# Tuning a minibinder against a DUF3576 protein

Our target is a DUF3576 domain-containing protein from Bosea caraganae.

Target sequence: MPPGSEEALQQAKEQEPLIRRMIAQALVNANEMKAGPFSPRARVSSATITGPNVHQDPITGGWAVLFCVNAQSKRNFSETIQKQIAVYKTANGWRLSGRNLQGGIDCGKETKPFTDLITLASELADAHDQAKQ

Starting binder: DDDERYDSEYMMIGGELRHIEIYKNKKTGKFTIKVYEVNFDEPNKLLETIKGLTKSEVAEFLQ

Here is the predicted structure of the unmutated complex.
């Protein structure tokens, strides 16, 4: 493992619930998830999250702790969400980046339901629908 | 426009989740950071624009 990556991985495992909530917030903040004049706010019918795992760029040798999200959403049409999120420990918490990474992406074997995303998207969509009335 | 999208990230600033857009000016090589309030039902609101940054100053901001 790259130097420093074991400690970063352990910190991400310890703070995974916080990181999951931040990822869910970032995902529902995407413009394609938000309501428009003729579009409802998107809901999420299924979602999984895999990680954390260390990924190392085979060219630069740089590394990151990754989570992978797979989800089905619906705003007007059903869409598949497939995202790889790099997480970095900062002085003030965590920084989430969706930058494309080189090489084969491997978020590891620990896949769990991503209920944070499903719940948050549903709550936001419900609130928006009530305000429209 | 000479400012090109360099990066897009989310991070906690002052206890709040913020969306960060980073631009690099292709003529000067200087960076601009835009900090947005995260908004779930409206477009994100621009809170701050920081211009004229070096790459190392951007790295310092993100740490």
């Amino acid at each position: 493992m790259p130097p420093g990556s074991e400690e970063a991985l352990q910190q991400a495992k310890e703070q995974e619930p916080l990181i999951r909530r931040m990822i869910a917030q970032a995902l529902v903040n995407a413009n394609e998830m938000k309501a428009g004049p003729f579009s409802p706010r998107a809901r999420v019918s299924s979602a999984t999250i895999t990680g954390p795992n260390v990924h190392q760029d085979p060219i630069t040798g740089g590394w990151a702790v990754l989570f992978c999200v797979n989800a089905q959403s619906k705003r007007n049409f059903s869409e598949t969400i497939q995202k790889q999120i790099a997480v970095y420990k900062t002085a003030n918490g965590w920084r989430l980046s969706g930058r494309n990474l080189q090489g084969g992406i491997d978020c590891g074997k620990e896949t769990k339901p991503f209920t944070d995303l499903i719940t948050l998207a549903s709550e936001l969509a419900d609130a928006h629908d009530q305000a429209k009335q | 426009d000479d400012d090109e999208r360099y990066d897009s990230e989310y991070m906690m600033i002052g206890g709040e989740l913020r969306h960060i857009e980073i631009y690099k000016n292709k003529k000067t090589g200087k960076f601009t950071i835009k900090v947005y309030e995260v908004n779930f039902d409206e477009p994100n609101k621009l809170l701050e624009t920081i211009k004229g940054l070096t790459k190392s100053e951007v790295a310092e901001f993100l740490q």

Every structure and binding effect here is computed rather than measured, and may be mistaken.

## E9H, F40Y and N44D

Per the model, binding after E9H, F40Y and N44D moves neither up nor down, so the starting design remains the current lead. On the binder's first strand, His9 replaces a salt bridge to target Arg95 with a hydrogen bond. In the binder's loop, Tyr40 rests where phenylalanine did, against target Gln25, Val28, Asn29 and Leu124. Nearby, Asp44 keeps a hydrogen bond to target Asn29 and turns the one to Lys34 into a salt bridge. Similar contacts plausibly explain the tie.

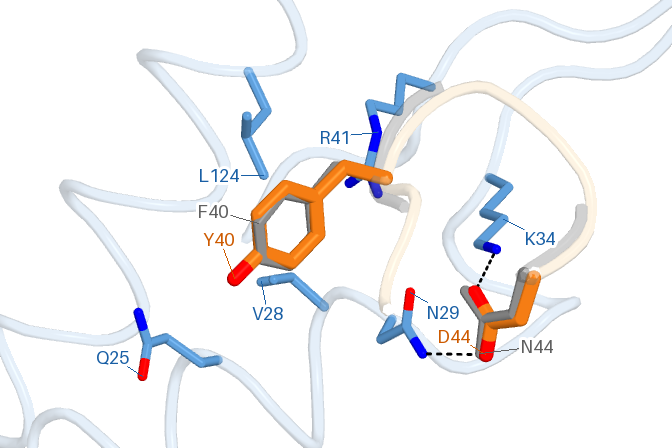
F40Y and N44D near target Asn29, Lys34 and Leu124, with old side chains gray, new ones orange and target residues blue. The close-ups each come from a single predicted structure, whose polar contacts are dashed; the text goes by what most predictions agree on, which may be fewer bonds.

## F40L and N44F

Against the current lead, F40L with N44F likely loses heavily on binding. The model cannot place this variant reliably, so we reason from the old contacts. Leucine removes the binder's ring beside target Val28 and Leu124, and phenylalanine cannot make Asn44's side-chain hydrogen bonds. Either could be responsible.

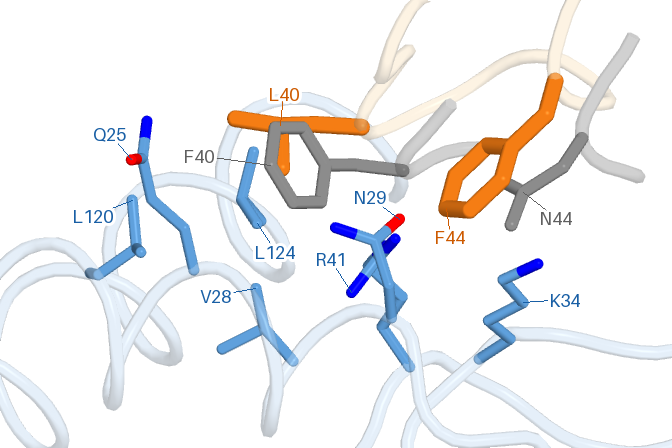
F40L and N44F with target Val28, Asn29, Lys34 and Leu124.

## F40M and N44H

Pairing F40M with N44H gives a large predicted loss of affinity, again without a trustworthy complex. Flexible methionine may be a poor substitute for the binder's flat ring, and histidine may not reach the target as asparagine does.

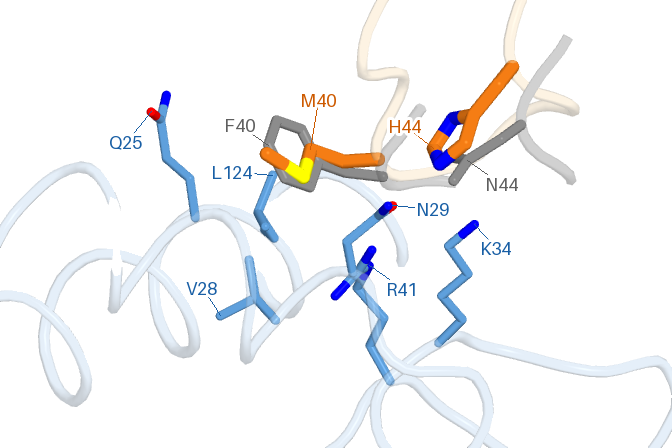
F40M and N44H with target Val28, Asn29, Lys34 and Leu124.

## N44H

With N44H alone, the binder is expected to bind less tightly. His44 still hydrogen-bonds to target Asn29 but lets go of Lys34. Binder Tyr10 and Val38 also lose their hold on Asn29, although binder Met12 gains a backbone bond to target Trp94. The bulkier ring seems to unsettle the cluster around Asn29.

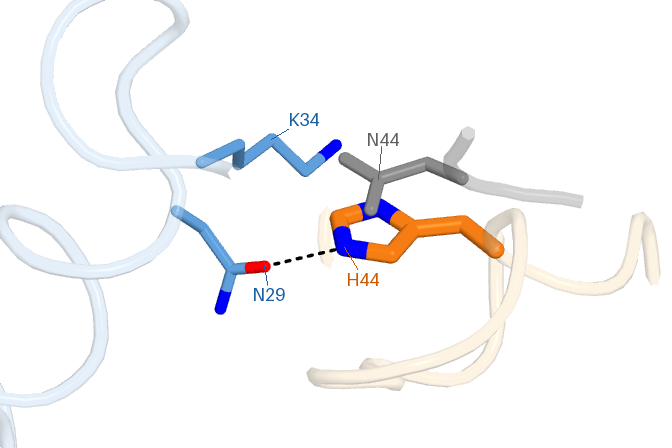
N44H beside target Asn29 and Lys34.

## M11Q, E42Q and Q63T

The verdict on M11Q, E42Q and Q63T is a predicted strong destabilization of binding, with no dependable pose. In the current lead, Met11 lies against target Arg95, Glu42 bonds through its backbone to target Lys34, and the terminal Gln63 only grazes target Thr90 and Ala91. Polar glutamine may suit Arg95's hydrocarbon stem less well than methionine, but we cannot separate the substitutions.

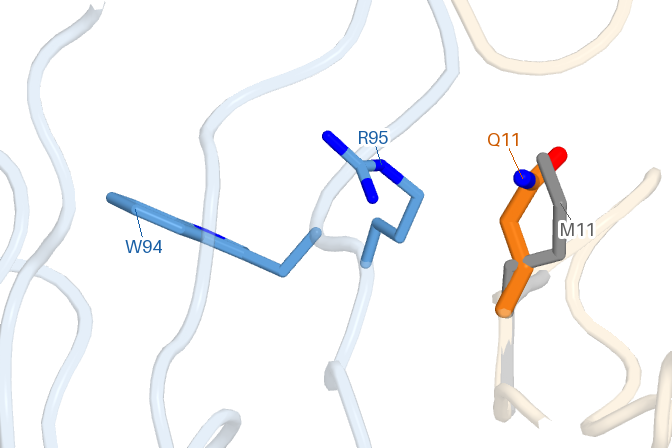
M11Q beside target Trp94 and Arg95.

## L17P and F40Y

If the binder takes on L17P and F40Y, its engagement with the target will likely be severely impaired. No convincing complex emerges. Leu17, on the binder's second strand, normally leans on target Gln25, and proline tends to disrupt strands. Since F40Y was part of the earlier tie, proline is the likelier cause.

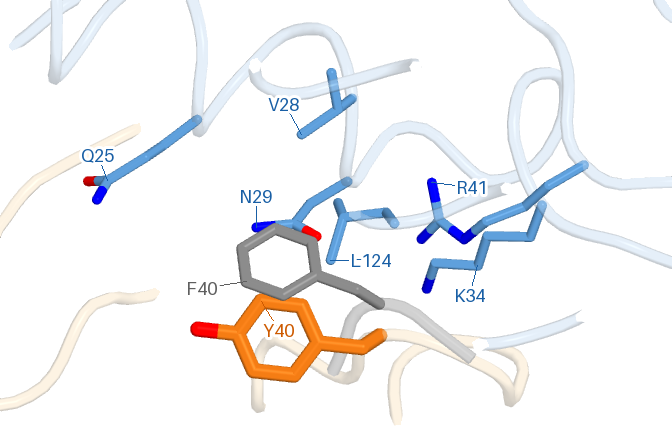
F40Y among target Gln25, Val28, Asn29 and Leu124.

## M11W

Modelled binding falls sharply after M11W, and the binder's placement becomes uncertain. This time the substitution stands alone. A large, rigid tryptophan may not fit where the binder's slender methionine lies along target Arg95.

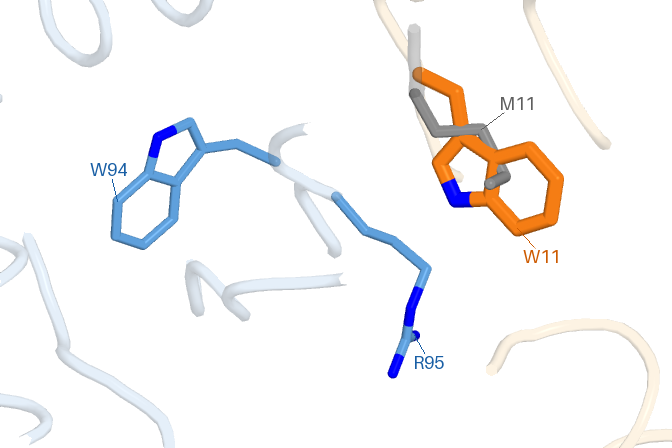
M11W beside target Trp94 and Arg95.

## M12L and F40L

The variant with M12L and F40L likely loses to the current lead on binding. On the binder's first strand, Leu12 settles against target Met22, which methionine only brushed. Leu40 keeps the backbone bond to target Arg41 and contact with Leu124, but no longer covers Gln25, Val28 or Asn29. Binder Asp7 and Glu9 also lose some packing. The missing ring is a plausible cause, though it is not isolated.

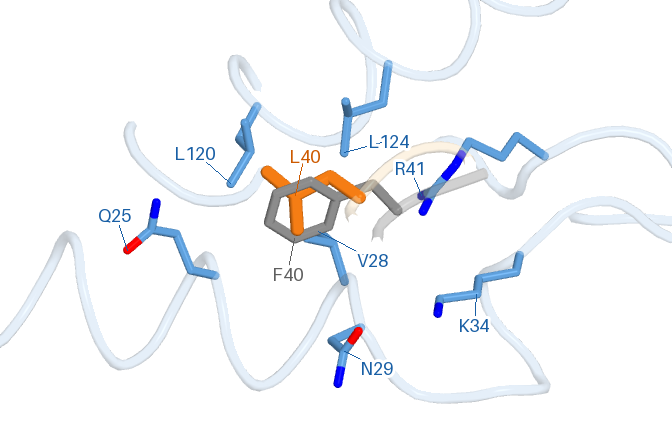
F40L among target Gln25, Val28, Asn29 and Leu124.

## S8A, N44R and Q63L

For S8A, N44R and Q63L, the prediction is a loss of affinity. Binder positions 8 and 63 contribute little contact before or after. Arg44, however, abandons the bonds to target Asn29 and Lys34, perhaps being too long and repelled by the lysine. Neighboring binder residues loosen there too, and new contacts with target Met22 and Trp94 apparently do not compensate.

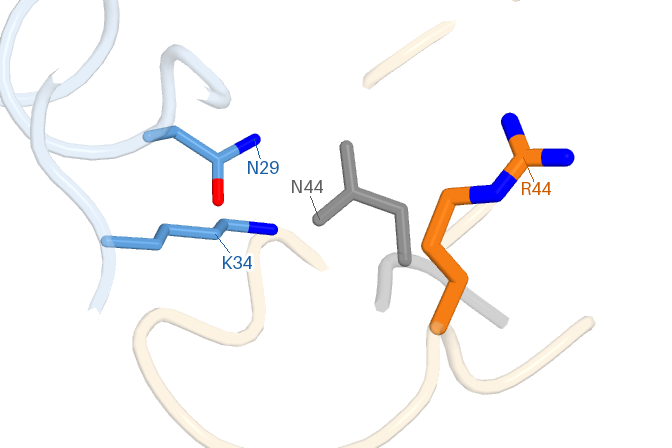
N44R beside target Asn29 and Lys34.

## S8V and F40Y

With S8V and F40Y, we expect tighter binding, and this variant becomes the current lead. Valine favors strands, and binder Val8 makes a backbone hydrogen bond with target Gly98, which serine merely skimmed. Binder Tyr40 retains the ring's contacts except Gln25, while binder Asp41 gains contact with target His128. A steadier strand may help, but the two substitutions share the credit.

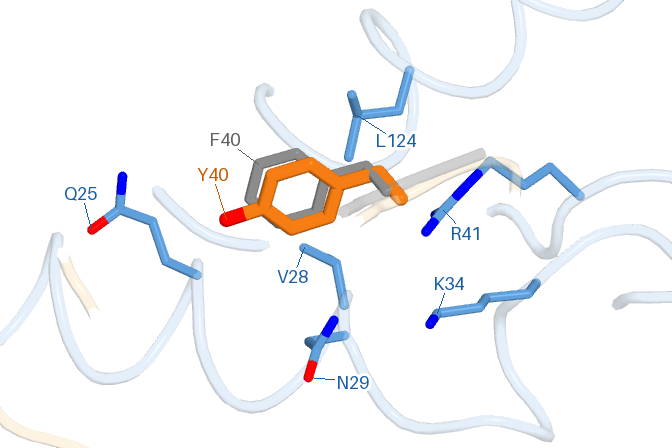
F40Y among target Val28, Asn29, Arg41 and Leu124.

## E9Y, D41E and Q63N

Adding E9Y, D41E and Q63N is predicted to stabilize binding, and all three enter the current lead. Binder Tyr9 gives up the salt bridge to target Arg95 but still lies across Arg95 and Ser97, a surface that may suit a ring. The longer Glu41 trades a salt bridge with target Arg41 for a hydrogen bond to His128. Binder Asn63 gains a backbone bond with target Ala91, while binder Tyr10 loses packing against target Leu96. We cannot say which change matters most.

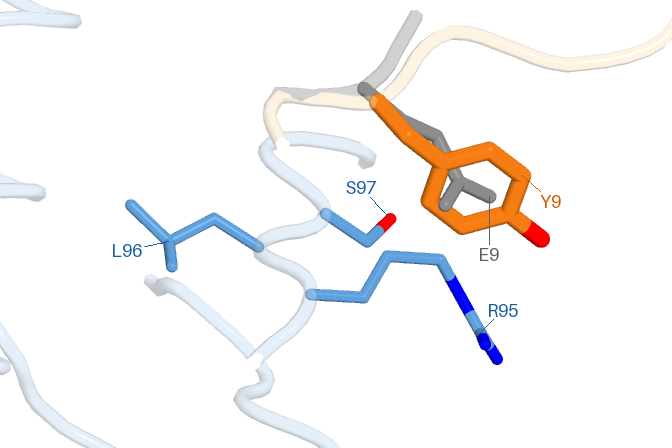
E9Y beside target Arg95, Leu96 and Ser97.

## Y9F, Y10R and L62K

With Y9F, Y10R and L62K, engagement will likely be badly impaired, and no reliable pose is found. In the current lead, Tyr10 nestles against Ala26 and Asn29 on a target helix and hydrogen-bonds to Asn29. Leu62, on the binder's helix, rests against target Arg95. Phe9 only loses a hydroxyl, but the other substitutions remove packing groups and add positive charge near Arg95, which may be the greater problem.

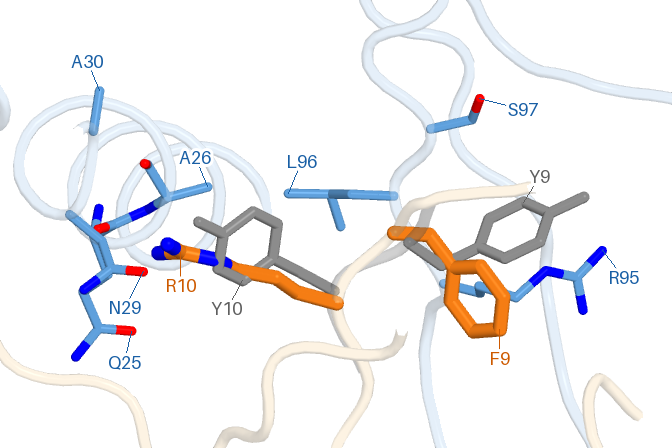
Y10R and Y9F laid onto the earlier design's pose, near target Ala26, Asn29, Arg95 and Ser97.

## D7K

Per the model, D7K moves binding upward, and it joins the current lead. Asp7, on the binder's first strand, formed a salt bridge with target Arg99, whereas Lys7 has no lasting contact with the target. The contacts do not explain this gain.

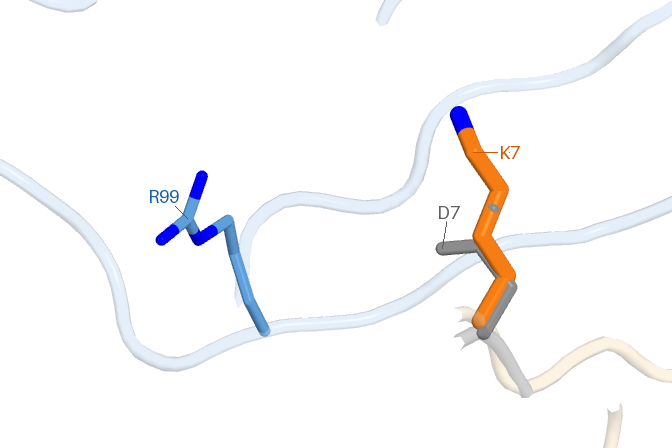
D7K beside target Arg99.

## Y10M and N44D

Against the current lead, Y10M with N44D likely loses by a wide margin. Binder Met10 still touches target Ala26 and Asn29 and keeps the backbone bond to Leu96, but the hydrogen bond to Asn29 disappears. Binder Asp44 engages target Asn29 and Lys34 as it did in the earlier tie. Suspicion therefore falls on losing tyrosine's ring and hydroxyl.

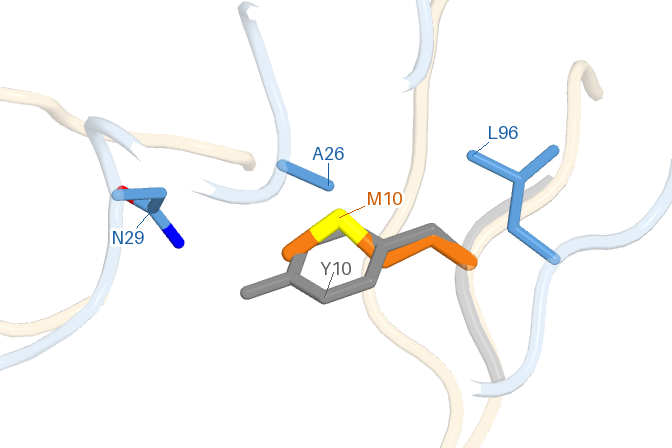
Y10M beside target Ala26, Asn29 and Leu96.

## N63L

N63L brings a predicted loss of affinity. In the current lead's model, the terminal Asn63 now only brushes target Thr90, Ala91 and Arg95, while Leu63 makes a backbone bond with Ala91. That leaves the loss unexplained, unless this position simply disfavors a hydrophobic side chain.

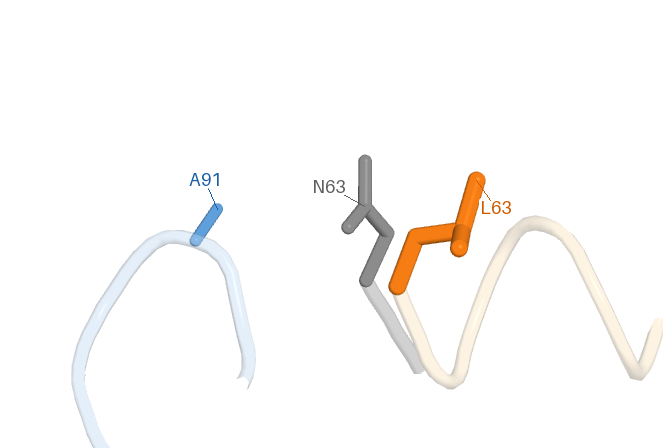
N63L beside target Ala91.

## E41D and N63Q

With E41D and N63Q, both returns to starting residues, the binder is expected to bind less tightly. Binder Asp41 recovers its salt bridge to target Arg41 but loses the hydrogen bond to His128, and binder Gln63 remains peripheral. Glutamate's reach may matter, though position 63 could also account for the loss.

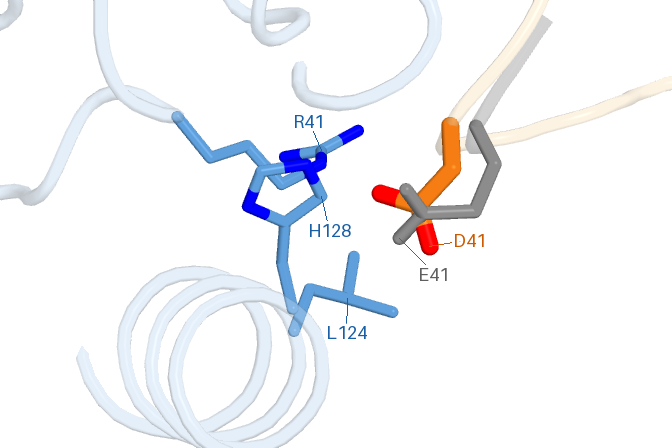
E41D among target Arg41, Leu124 and His128.

## V8E and Y9E

V8E with Y9E is computed to be strongly destabilizing for binding. Binder Glu8, like valine in the current lead, makes only glancing contact. Binder Glu9 restores the salt bridge to target Arg95 and adds a hydrogen bond to Ser97, so contacts alone do not explain the result. Adjacent negative charges may weaken the binder's strand or be costly to pull from water.

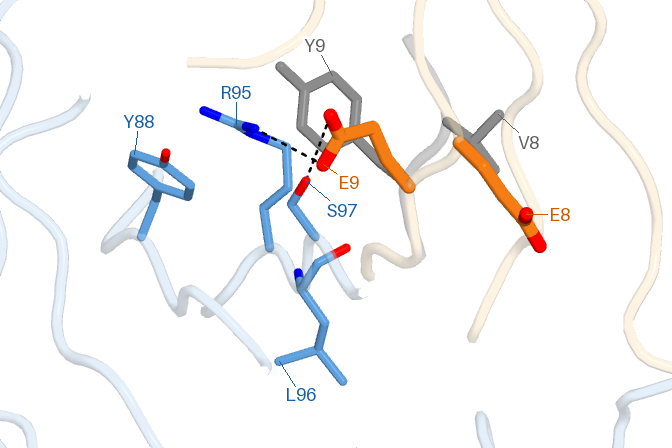
Y9E and V8E near target Arg95, Leu96 and Ser97.

## The final design

The best design overall carries D7K, S8V, E9Y, F40Y, D41E and Q63N. It is predicted to bind far better than the start, with a confidently modelled interface.

Final binder: DDDERYKVYYMMIGGELRHIEIYKNKKTGKFTIKVYEVNYEEPNKLLETIKGLTKSEVAEFLN

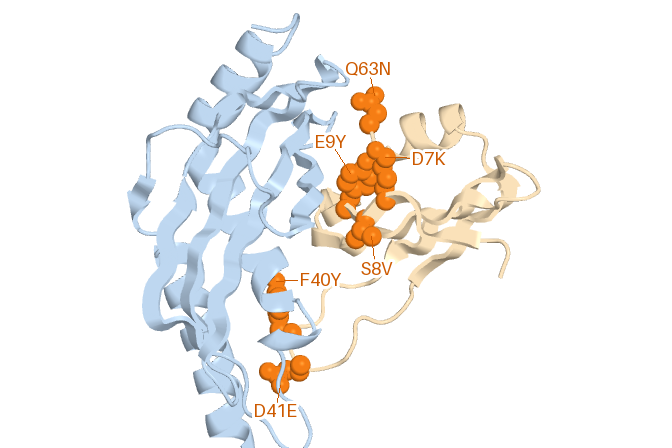
The final complex, with the target pale blue, the binder pale orange and side chains that differ from the start as orange spheres.

## What this target wants from a binder

The predictions favor a binder strand running along target Arg95 to Ser97, with Tyr9 over that surface, slender Met11 against Arg95, and Tyr10 bonding to both Leu96 and Asn29. Binder Leu17 and Leu62 add packing against target Gln25 and Arg95, respectively.

In the binder's loop, they favor an aromatic ring at 40, against target Val28, Asn29 and Leu124, and a small polar residue at 44 that links target Asn29 and Lys34. The favored combination also has Glu41 reaching target His128, along with Lys7, Val8 and Asn63, whose roles are less clear.

The predictions argue against bulk at binder positions 11 and 44, leucine at 63 and paired glutamates at 8 and 9. From combined substitutions, they also caution against losing the rings at 10 and 40 or placing proline at 17. Salt bridges alone are a poor guide, since the favored design gives up those to target Arg41, Arg95 and Arg99.